The surface in question was a patch on the protein GrpE from Alphaproteobacteria. At one end, helical residues presented two aspartates and an arginine. Strands offered glutamines, valines and a methionine, and a loop displayed methionine, phenylalanine, leucine and proline. An 84-residue minibinder covered this patch with its second and third helices.

The target sequence: MSAEPRPEATEPETGAAGPEVEGVAESGAAGATDDAALAAALERVAELEAETAKLKDQALRAMAETENIRRRSEREREDTAKYAISGFAKSLLDAADNLRRAIDAVPGEAVEADAALKTLVDGVAATERQLLAAFERHGVTRIEPVGEAFDPNFHQAMFELPGTGKPSGTIVQVVQPGYVLQGRLLRPAMVGVARGE

The starting binder: MKEKLEALAEETERIGREATNSDAIDLFLYMANMIRTYKGDPKELLRILAQPFRAFIADDQDYPDQEYYKAEAQRLLDYVESLL

This is the structural model for those sequences.
């Protein structure tokens, strides 16, 4: 190892020399020159050690920040995946409503009297079940909160009904079902609530 | 009163059947059915009916033709209030 590799340039041993400092004076002056060279080398070592410590600290902070960004990015990616279908699911809610409305539009006695009409209604009902099953597979659930307490985070109260025998704020009717995606509201249920009388 | 309530149910149902957005359809059809199936005091029914009409009119959600349906709801609300 030549005397250069470490930034021991020097050296422990001494402060400085480029061993071949030009102009090194004679013995007494040489001694003073050697002391000055040692002091300069020690000062340079201290400077480099401080710079190294600063750069190491900067690197550690950058590594910590990189890890924090990575974790945040992963959480954001997970949330994006969970809710990516929100707009599409919202656009299909009218179709789900229309299927239920079509089923409910046919009087029960008409269905009993007409086998072809029964077959049609059964087909629409099967279609509704398939749509709701597809919703469920993708985290979209229908809420029909009859009998539950009113919750303004998920329900919209359209009217209050007296004489129901239920405590105030109990949902007694569902005008339109609500939907949630992975616990996030897509559309509140429109409900009628009991007015505790 | 019974004839007036049936006229109200018919007009409410007509608006619901002609509506193009799901919230208006469901609300108006539900109210028409409520008018026809309610077994209590007619004055109490009218007070119940006023609530959803007022709520619909006050709703600032942006629907196609929302102003038309708000005007129709206001007309029906005015009729309901005239019977009270």
């Amino acid at each position: 190892m030549s005397a250069e590799p470490r930034p021991e340039a020097t050296e422990p041993e001494t402060g400085a020399a480029g061993p071949e400092v030009e102009g090194v004076a004679e013995s007494g002056a040489a001694g003073a020159t050697d002391d000055a060279a040692l002091a300069a080398a020690l000062e340079r070592v201290a400077e480099l050690e401080a710079e190294t410590a600063k750069l190491k600290d900067q690197a550690l902070r950058a590594m910590a920040e990189t890890e924090n960004i990575r974790r945040r990015s992963e959480r954001e990616r997970e949330d994006t995946a969970k809710y990516a279908i929100s707009g599409f699911a919202k656009s299909l809610l009218d179709a789900a409503d229309n299927l239920r409305r079509a089923i409910d539009a046919v009087p029960g006695e008409a269905v009993e009297a007409d086998a072809a009409l029964k077959t049609l209604v059964d087909g629409v009902a099967a279609t509704e079940r398939q749509l709701l099953a597809a919703f469920e597979r993708h985290g979209v659930t229908r809420i029909e909160p009859v009998g539950e307490a009113f919750d303004p985070n998920f329900h919209q109260a359209m009217f209050e009904l007296p004489g129901t025998g239920k405590p105030s704020g109990t949902i007694v009717q569902v005008v339109q079902p609500g939907y949630v995606l992975q616990g996030r509201l897509l559309r509140p249920a429109m409900v009628g609530v009991a007015r505790g009388e | 009163m019974k004839e007036k309530l049936e006229a109200l149910a018919e007009e409410t149902e007509r608006i619901g059947r002609e509506a193009t957005n799901s919230d208006a359809i469901d609300l108006f059809l539900y109210m028409a059915n409520m008018i026809r199936t309610y077994k209590g005091d007619p004055k109490e029914l009218l007070r119940i009916l006023a609530q959803p009409f007022r709520a619909f009119i006050a709703d600032d959600q942006d629907y196609p033709d929302q102003e038309y349906y708000k005007a129709e709801a206001q007309r029906l609300l005015d009729y309901v209030e005239s019977l009270l």

Every structure and outcome here was computed, so the rankings reflect predictions about the interface and not measured affinities. Each trial made substitutions in the best binder so far, the incumbent, and was compared with it.

## Trial 1: L29E

We began in the binder's second helix with L29E, where Leu29 only grazed the target's Arg101. Predicted affinity was far lower, and the variant could not be placed on the target with confidence. So slight a contact hardly explained this; perhaps the leucine supported the binder's own fold.

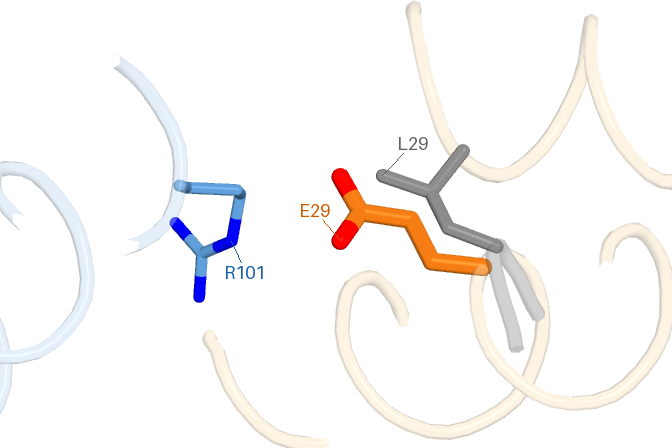
L29E is overlaid on the earlier pose, with the old side chain gray, the new one orange and target Arg101 blue. Dashes in these pictures mark polar contacts in a single prediction; the text follows the consensus of the predictions, so the two can differ.

## Trial 2: Q51L

Q51L changed the third helix, where Gln51 lay against the target's Phe159 and hydrogen-bonded to the backbone of its Glu160. The substitution was computed to be strongly unfavorable, and no reliable complex emerged. Leucine can offer packing, but its side chain cannot make that hydrogen bond, which probably mattered.

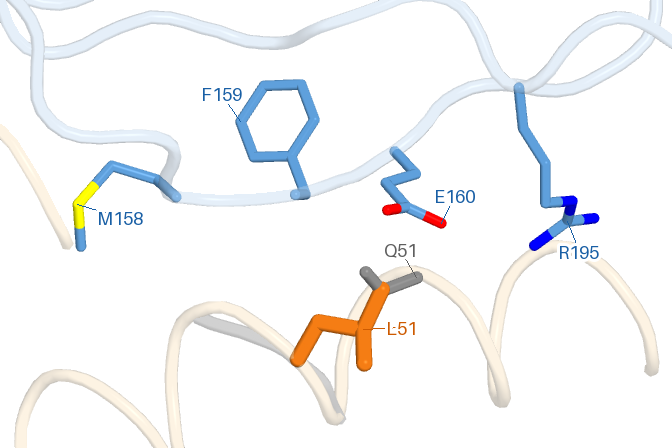
Q51L is overlaid on the earlier pose beside target Phe159 and Glu160.

## Trial 3: D26E/Q51A

D26E/Q51A altered the same glutamine along with binder Asp26, which formed a salt bridge to the target's Arg101, touched and hydrogen-bonded to its Gln176, and sat near its like-charged Asp97. The pair was far inferior by the score, with no dependable binding arrangement. A longer acid may have disturbed the polar network, and alanine removed the amide that reached Glu160, but the effects could not be separated.

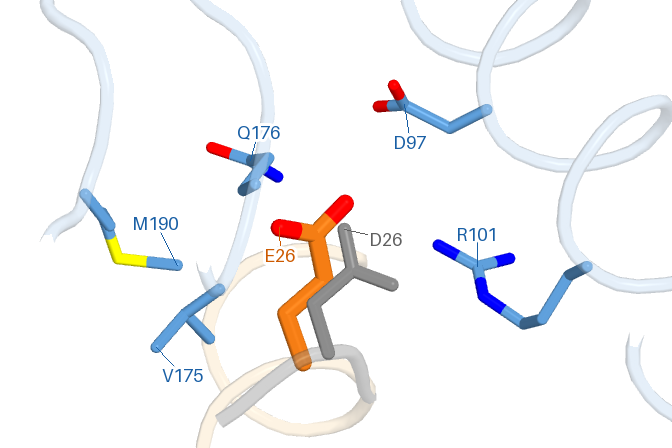
D26E is overlaid on the earlier pose among target Asp97, Arg101 and Gln176.

## Trial 4: Q51F

What about an aromatic ring? Q51F put one in place of the glutamine that met the target's Phe159 and Glu160. Predicted affinity was much lower, and the binder's placement became uncertain. Aromatic rings often pair well, but apparently that could not replace the hydrogen bond.

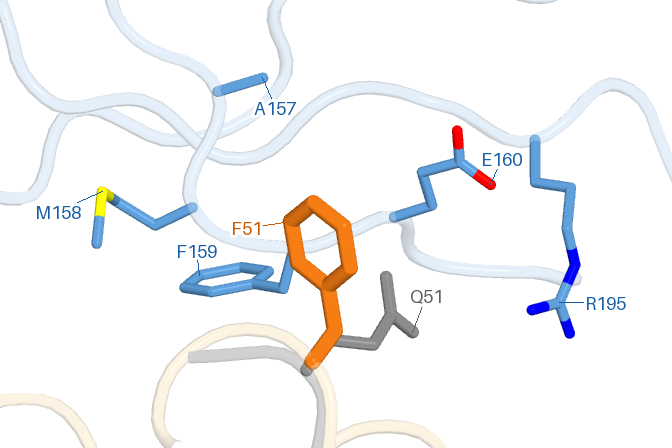
Q51F is overlaid on the earlier pose near target Met158, Phe159 and Glu160.

## Trial 5: L27F

L27F enlarged Leu27, which rested on the target's Met158 from the second helix. This was computed to be highly unfavorable. No trustworthy complex was available to inspect, so we could only infer that a rigid ring fitted the space poorly.

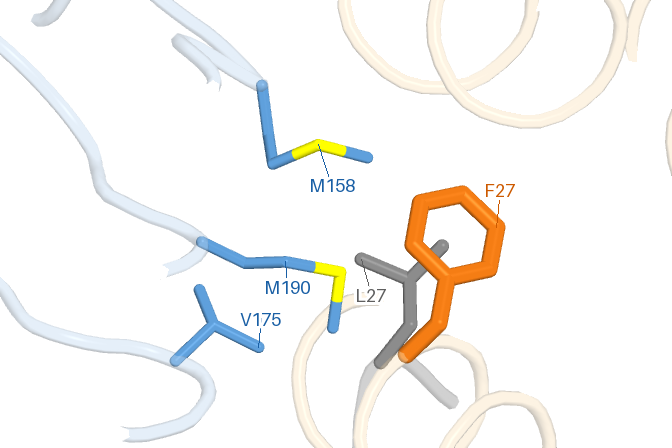
L27F is shown with target Met158, Val175 and Met190.

## Trial 6: D59S

D59S took us to a binder loop, where Asp59 had no consistent contact with the target. Predicted affinity was higher, and this variant became the incumbent. Ser59 made no consistent contact either, so the interface did not explain the gain. Removing a charge or changing the loop's conformational preferences may have helped.

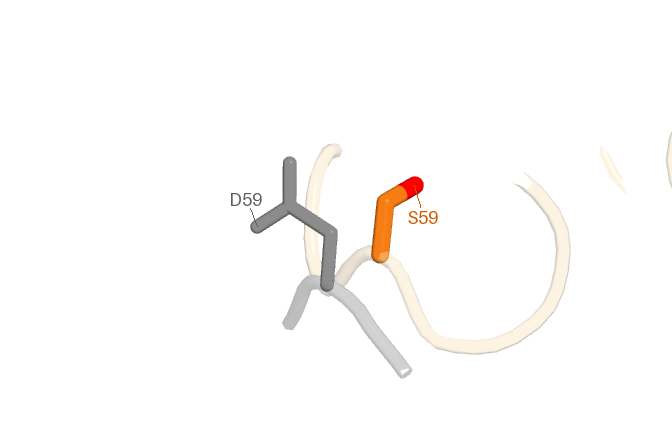
D59S is shown with no target residue near enough to draw.

## Trial 7: Y30W/Q51Y

With Ser59 carried forward, Y30W/Q51Y changed two neighbors of the target's Phe159. Tyr30, on the second helix, also touched target Gln173 and Val175 and hydrogen-bonded to Gln173, while Gln51 held the Glu160 backbone. By the score, the variant was greatly inferior, and its position on the target was unresolved. Given the earlier trials, losing Gln51 could have sufficed, so tryptophan's effect remained unknown.

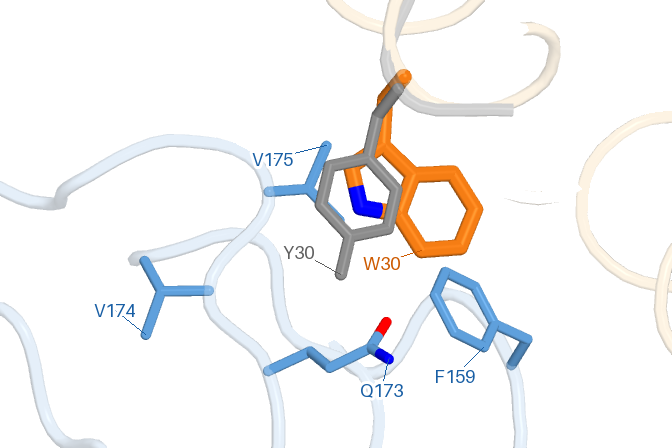
Y30W is overlaid on the earlier pose with target Phe159, Gln173 and Val175.

## Trial 8: I48N

I48N replaced Ile48, which nestled from the third helix against the target's Phe159, Leu161 and Pro162. Predicted affinity was far lower, and no convincing complex formed in the model. Those loop residues are nonpolar, and an amide probably gave up water there for little in return.

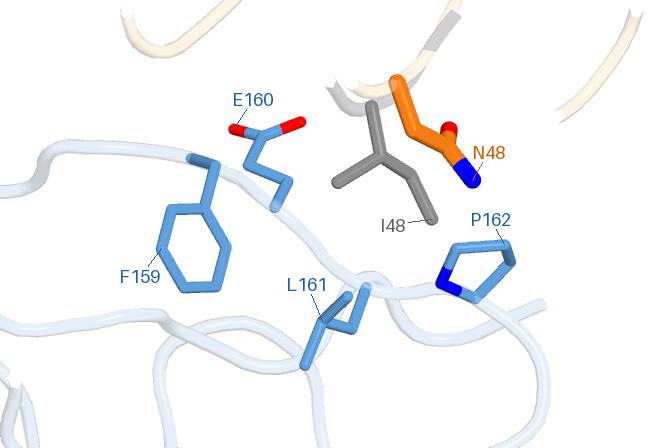
I48N is shown beside target Phe159, Leu161 and Pro162.

## Trial 9: Y30V/I48T

Y30V/I48T shrank both the tyrosine that spanned target Phe159, Gln173 and Val175 and the isoleucine on the nonpolar loop. The combination was computed to be unfavorable. Val30 still touched Gln173 and Val175 but lost Phe159 and the hydrogen bond, while Thr48 kept Phe159 and Leu161 but lost Pro162. Binder Asp23 now reached target Met190, and binder Asp26 reached target Val175. These gains seemingly did not compensate, though neither substitution could be blamed alone.

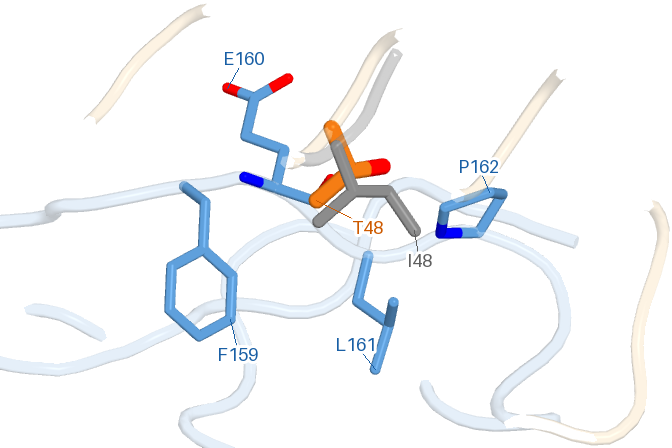
I48T is shown against target Phe159, Leu161 and Pro162.

## Trial 10: L27R

L27R put a long, charged side chain where leucine had met the target's Met158. The result was inferior by the score. Arg27 touched target Met158 and Met190, and binder Met31 also reached Met158. The added contact probably failed to repay the cost of placing a charge among methionines.

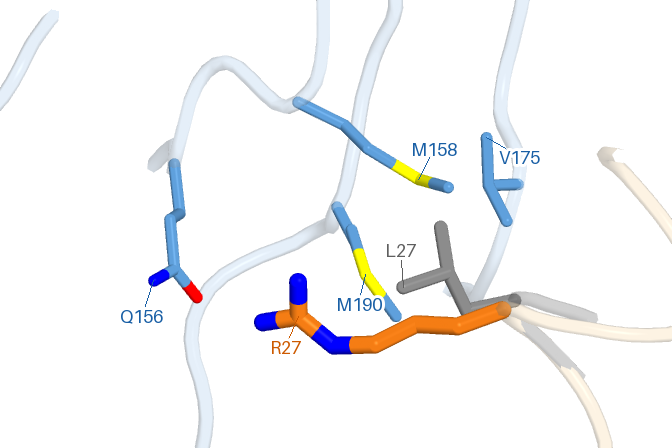
L27R is shown with target Gln156, Met158, Val175 and Met190.

## Trial 11: E44W

E44W concerned the third helix's Glu44, which leaned on the target's Pro162 and formed a salt bridge with its Arg195. Predicted affinity was much lower, leaving no well-defined binding mode. Tryptophan cannot keep that charge pair, a likely cause, although its bulk may also have interfered.

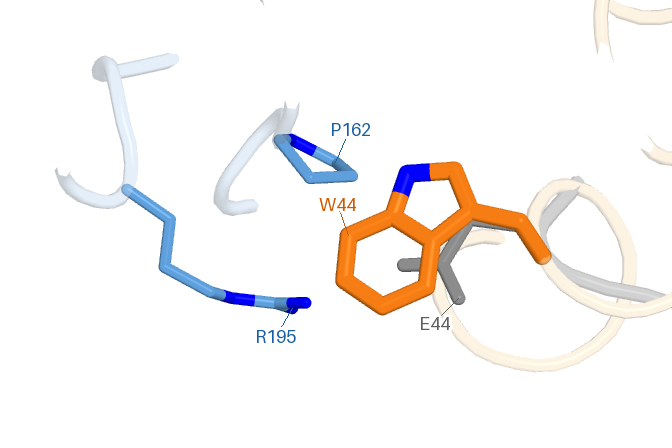
E44W is overlaid on the earlier pose beside target Pro162 and Arg195.

## Trial 12: D23S

Near the start of the second helix, D23S replaced an aspartate that hydrogen-bonded to the target's Gln176. The substitution was computed to be favorable, and it joined D59S in the incumbent. Ser23 kept the hydrogen bond and also touched target Met190. A small, neutral hydroxyl plausibly served the glutamine without holding a charge beside methionine.

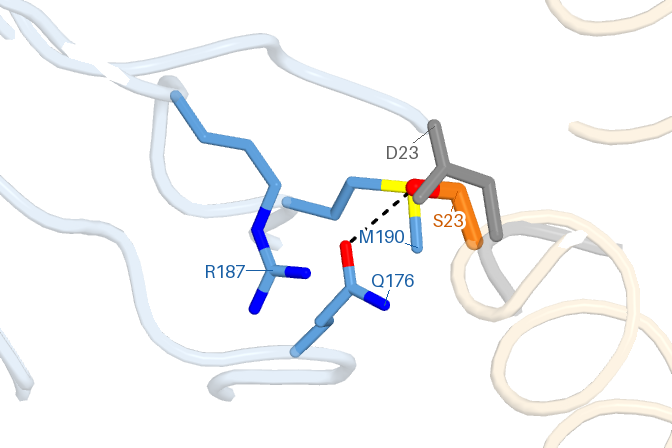
D23S is shown with target Gln176, Arg187 and Met190.

## Trial 13: Y30F/M34Y

Y30F/M34Y removed the hydroxyl from Tyr30, a hydrogen-bond partner of target Gln173, and replaced the second helix's Met34, which lay on target Phe159. Predicted affinity was essentially unchanged, so the incumbent stayed. Phe30 preserved the packing on Phe159, Gln173 and Val175 without the hydrogen bond, while Tyr34 left Phe159 and merely brushed target Leu161. The lost interactions may have been dispensable, unless the substitutions offset each other.

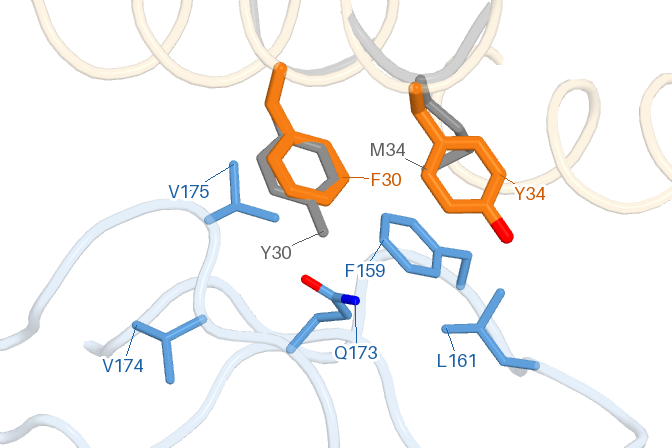
Y30F/M34Y is shown with target Phe159, Leu161, Gln173 and Val175.

## Trial 14: L27S

L27S exchanged the leucine on the target's Met158 for a small polar residue. Predicted affinity was lower. Ser27 scarcely reached target Met158 and Met190, and binder Ser23 lost its contact with Met190. Together with phenylalanine and arginine, serine suggested that this position suited a medium-sized aliphatic side chain.

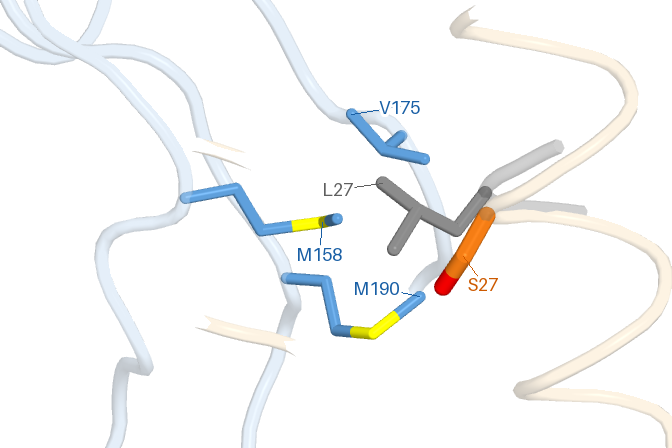
L27S is shown near target Met158, Val175 and Met190.

## Trial 15: Y30H/P52A

Y30H/P52A changed Tyr30, with its contacts to target Phe159, Gln173 and Val175, and the third helix's Pro52, which also touched Phe159. The variant was superior by the score, and both substitutions entered the incumbent. His30 retained tyrosine's packing partners and a hydrogen bond to Gln173, while the backbone of Ala52 hydrogen-bonded to that of target Met158.

Elsewhere, binder Ser22 gained a hydrogen bond to target Asp94 and binder Met31 met Phe159, although Ser23 and Ile48 let go of target Met190 and Pro162, respectively. Proline lacks a backbone NH, so supplying one was an attractive explanation, but neither substitution was tested alone.

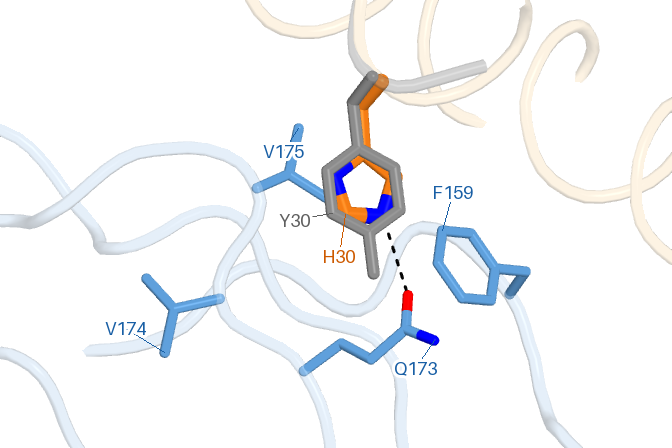
Y30H is shown with target Phe159, Gln173 and Val175.

## Trial 16: I48K

I48K introduced a charge at Ile48, which now lay against the target's Phe159 and Leu161. It was computed to be strongly unfavorable. Lys48 kept only Leu161, and binder Leu27 and Glu44 lost their packing on target Met158 and Pro162. New backbone hydrogen bonds, from binder Ser22 to target Asp94 and binder Ala55 to target Gln156, did not rescue it. As with asparagine, polarity seemed ill suited to this spot.

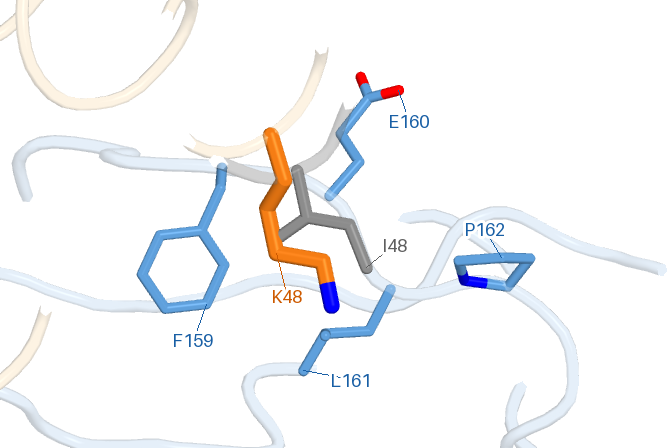
I48K is shown beside target Phe159, Glu160, Leu161 and Pro162.

## Trial 17: A55M

A55M lengthened the third helix's Ala55, which touched the target's Met158. By the score it was about level with the incumbent, and it was not kept. Met55 touched the same methionine, while binder Ser22 lost its hydrogen bond to target Asp94. The extra length found no new partner, perhaps explaining the lack of gain.

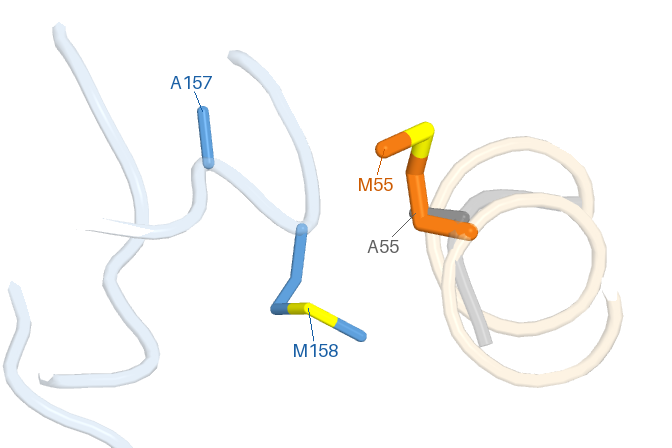
A55M is shown with target Ala157 and Met158.

## Trial 18: Q51F

Q51F returned in the updated binder, where Gln51 still engaged the target's Phe159 and the backbone of Glu160. Predicted affinity was lower, though less severely than in trial 4. This time Phe51 lay against target Met158, Phe159 and Glu160. Binder Leu27 and Ala52 also reached Phe159, and Ile48 regained target Pro162. The hydrogen bond to Glu160 was gone, however, and broader packing apparently could not make up for it.

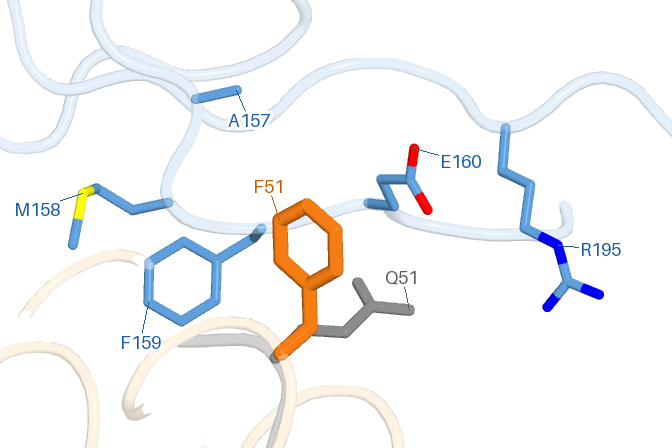
Q51F is shown against target Met158, Phe159 and Glu160.

## What the predictions favored

The best design was the incumbent from trial 15, carrying D23S/Y30H/P52A/D59S. Its predicted affinity was far higher than that of the start, and its interface was modelled with confidence.

Its sequence: MKEKLEALAEETERIGREATNSSAIDLFLHMANMIRTYKGDPKELLRILAQAFRAFIASDQDYPDQEYYKAEAQRLLDYVESLL

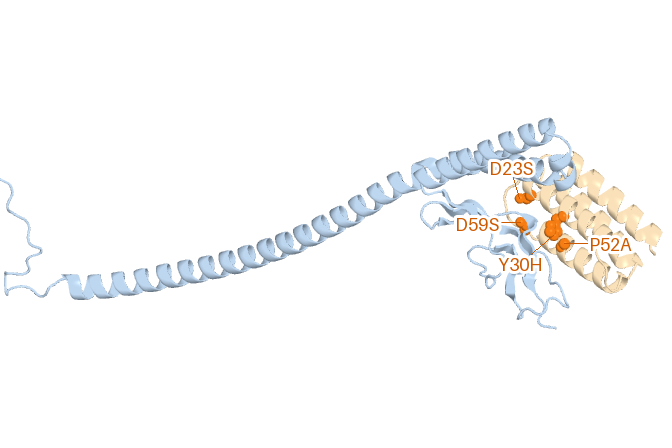
The final complex is shown with the target pale blue, the binder pale orange and the side chains that differ from the start as orange spheres.

So what did this target want? Along its loop from Met158 to Pro162, the predictions favored aliphatic packing from binder Leu27 and Ile48, together with hydrogen bonding to the target's backbone. Gln51 supplied such a bond and outranked every replacement. Ala52 added another, in a favorable pairing with His30. At binder position 30, histidine, tyrosine and phenylalanine each spanned target Phe159, Gln173 and Val175, while alanine sufficed at position 55.

Around that core, the favored binder placed small hydroxyl side chains at positions 22 and 23, facing target Asp94, Asp97 and Gln176, and had serine at loop position 59. It kept Glu44 paired with target Arg195 and Asp26 with target Arg101, although Asp26 was never varied alone. The predictions argued against polar or charged residues at binder positions 27 and 48, bulky rings at 27 and 44, and trading the hydrogen bond of Gln51 for more nonpolar contact.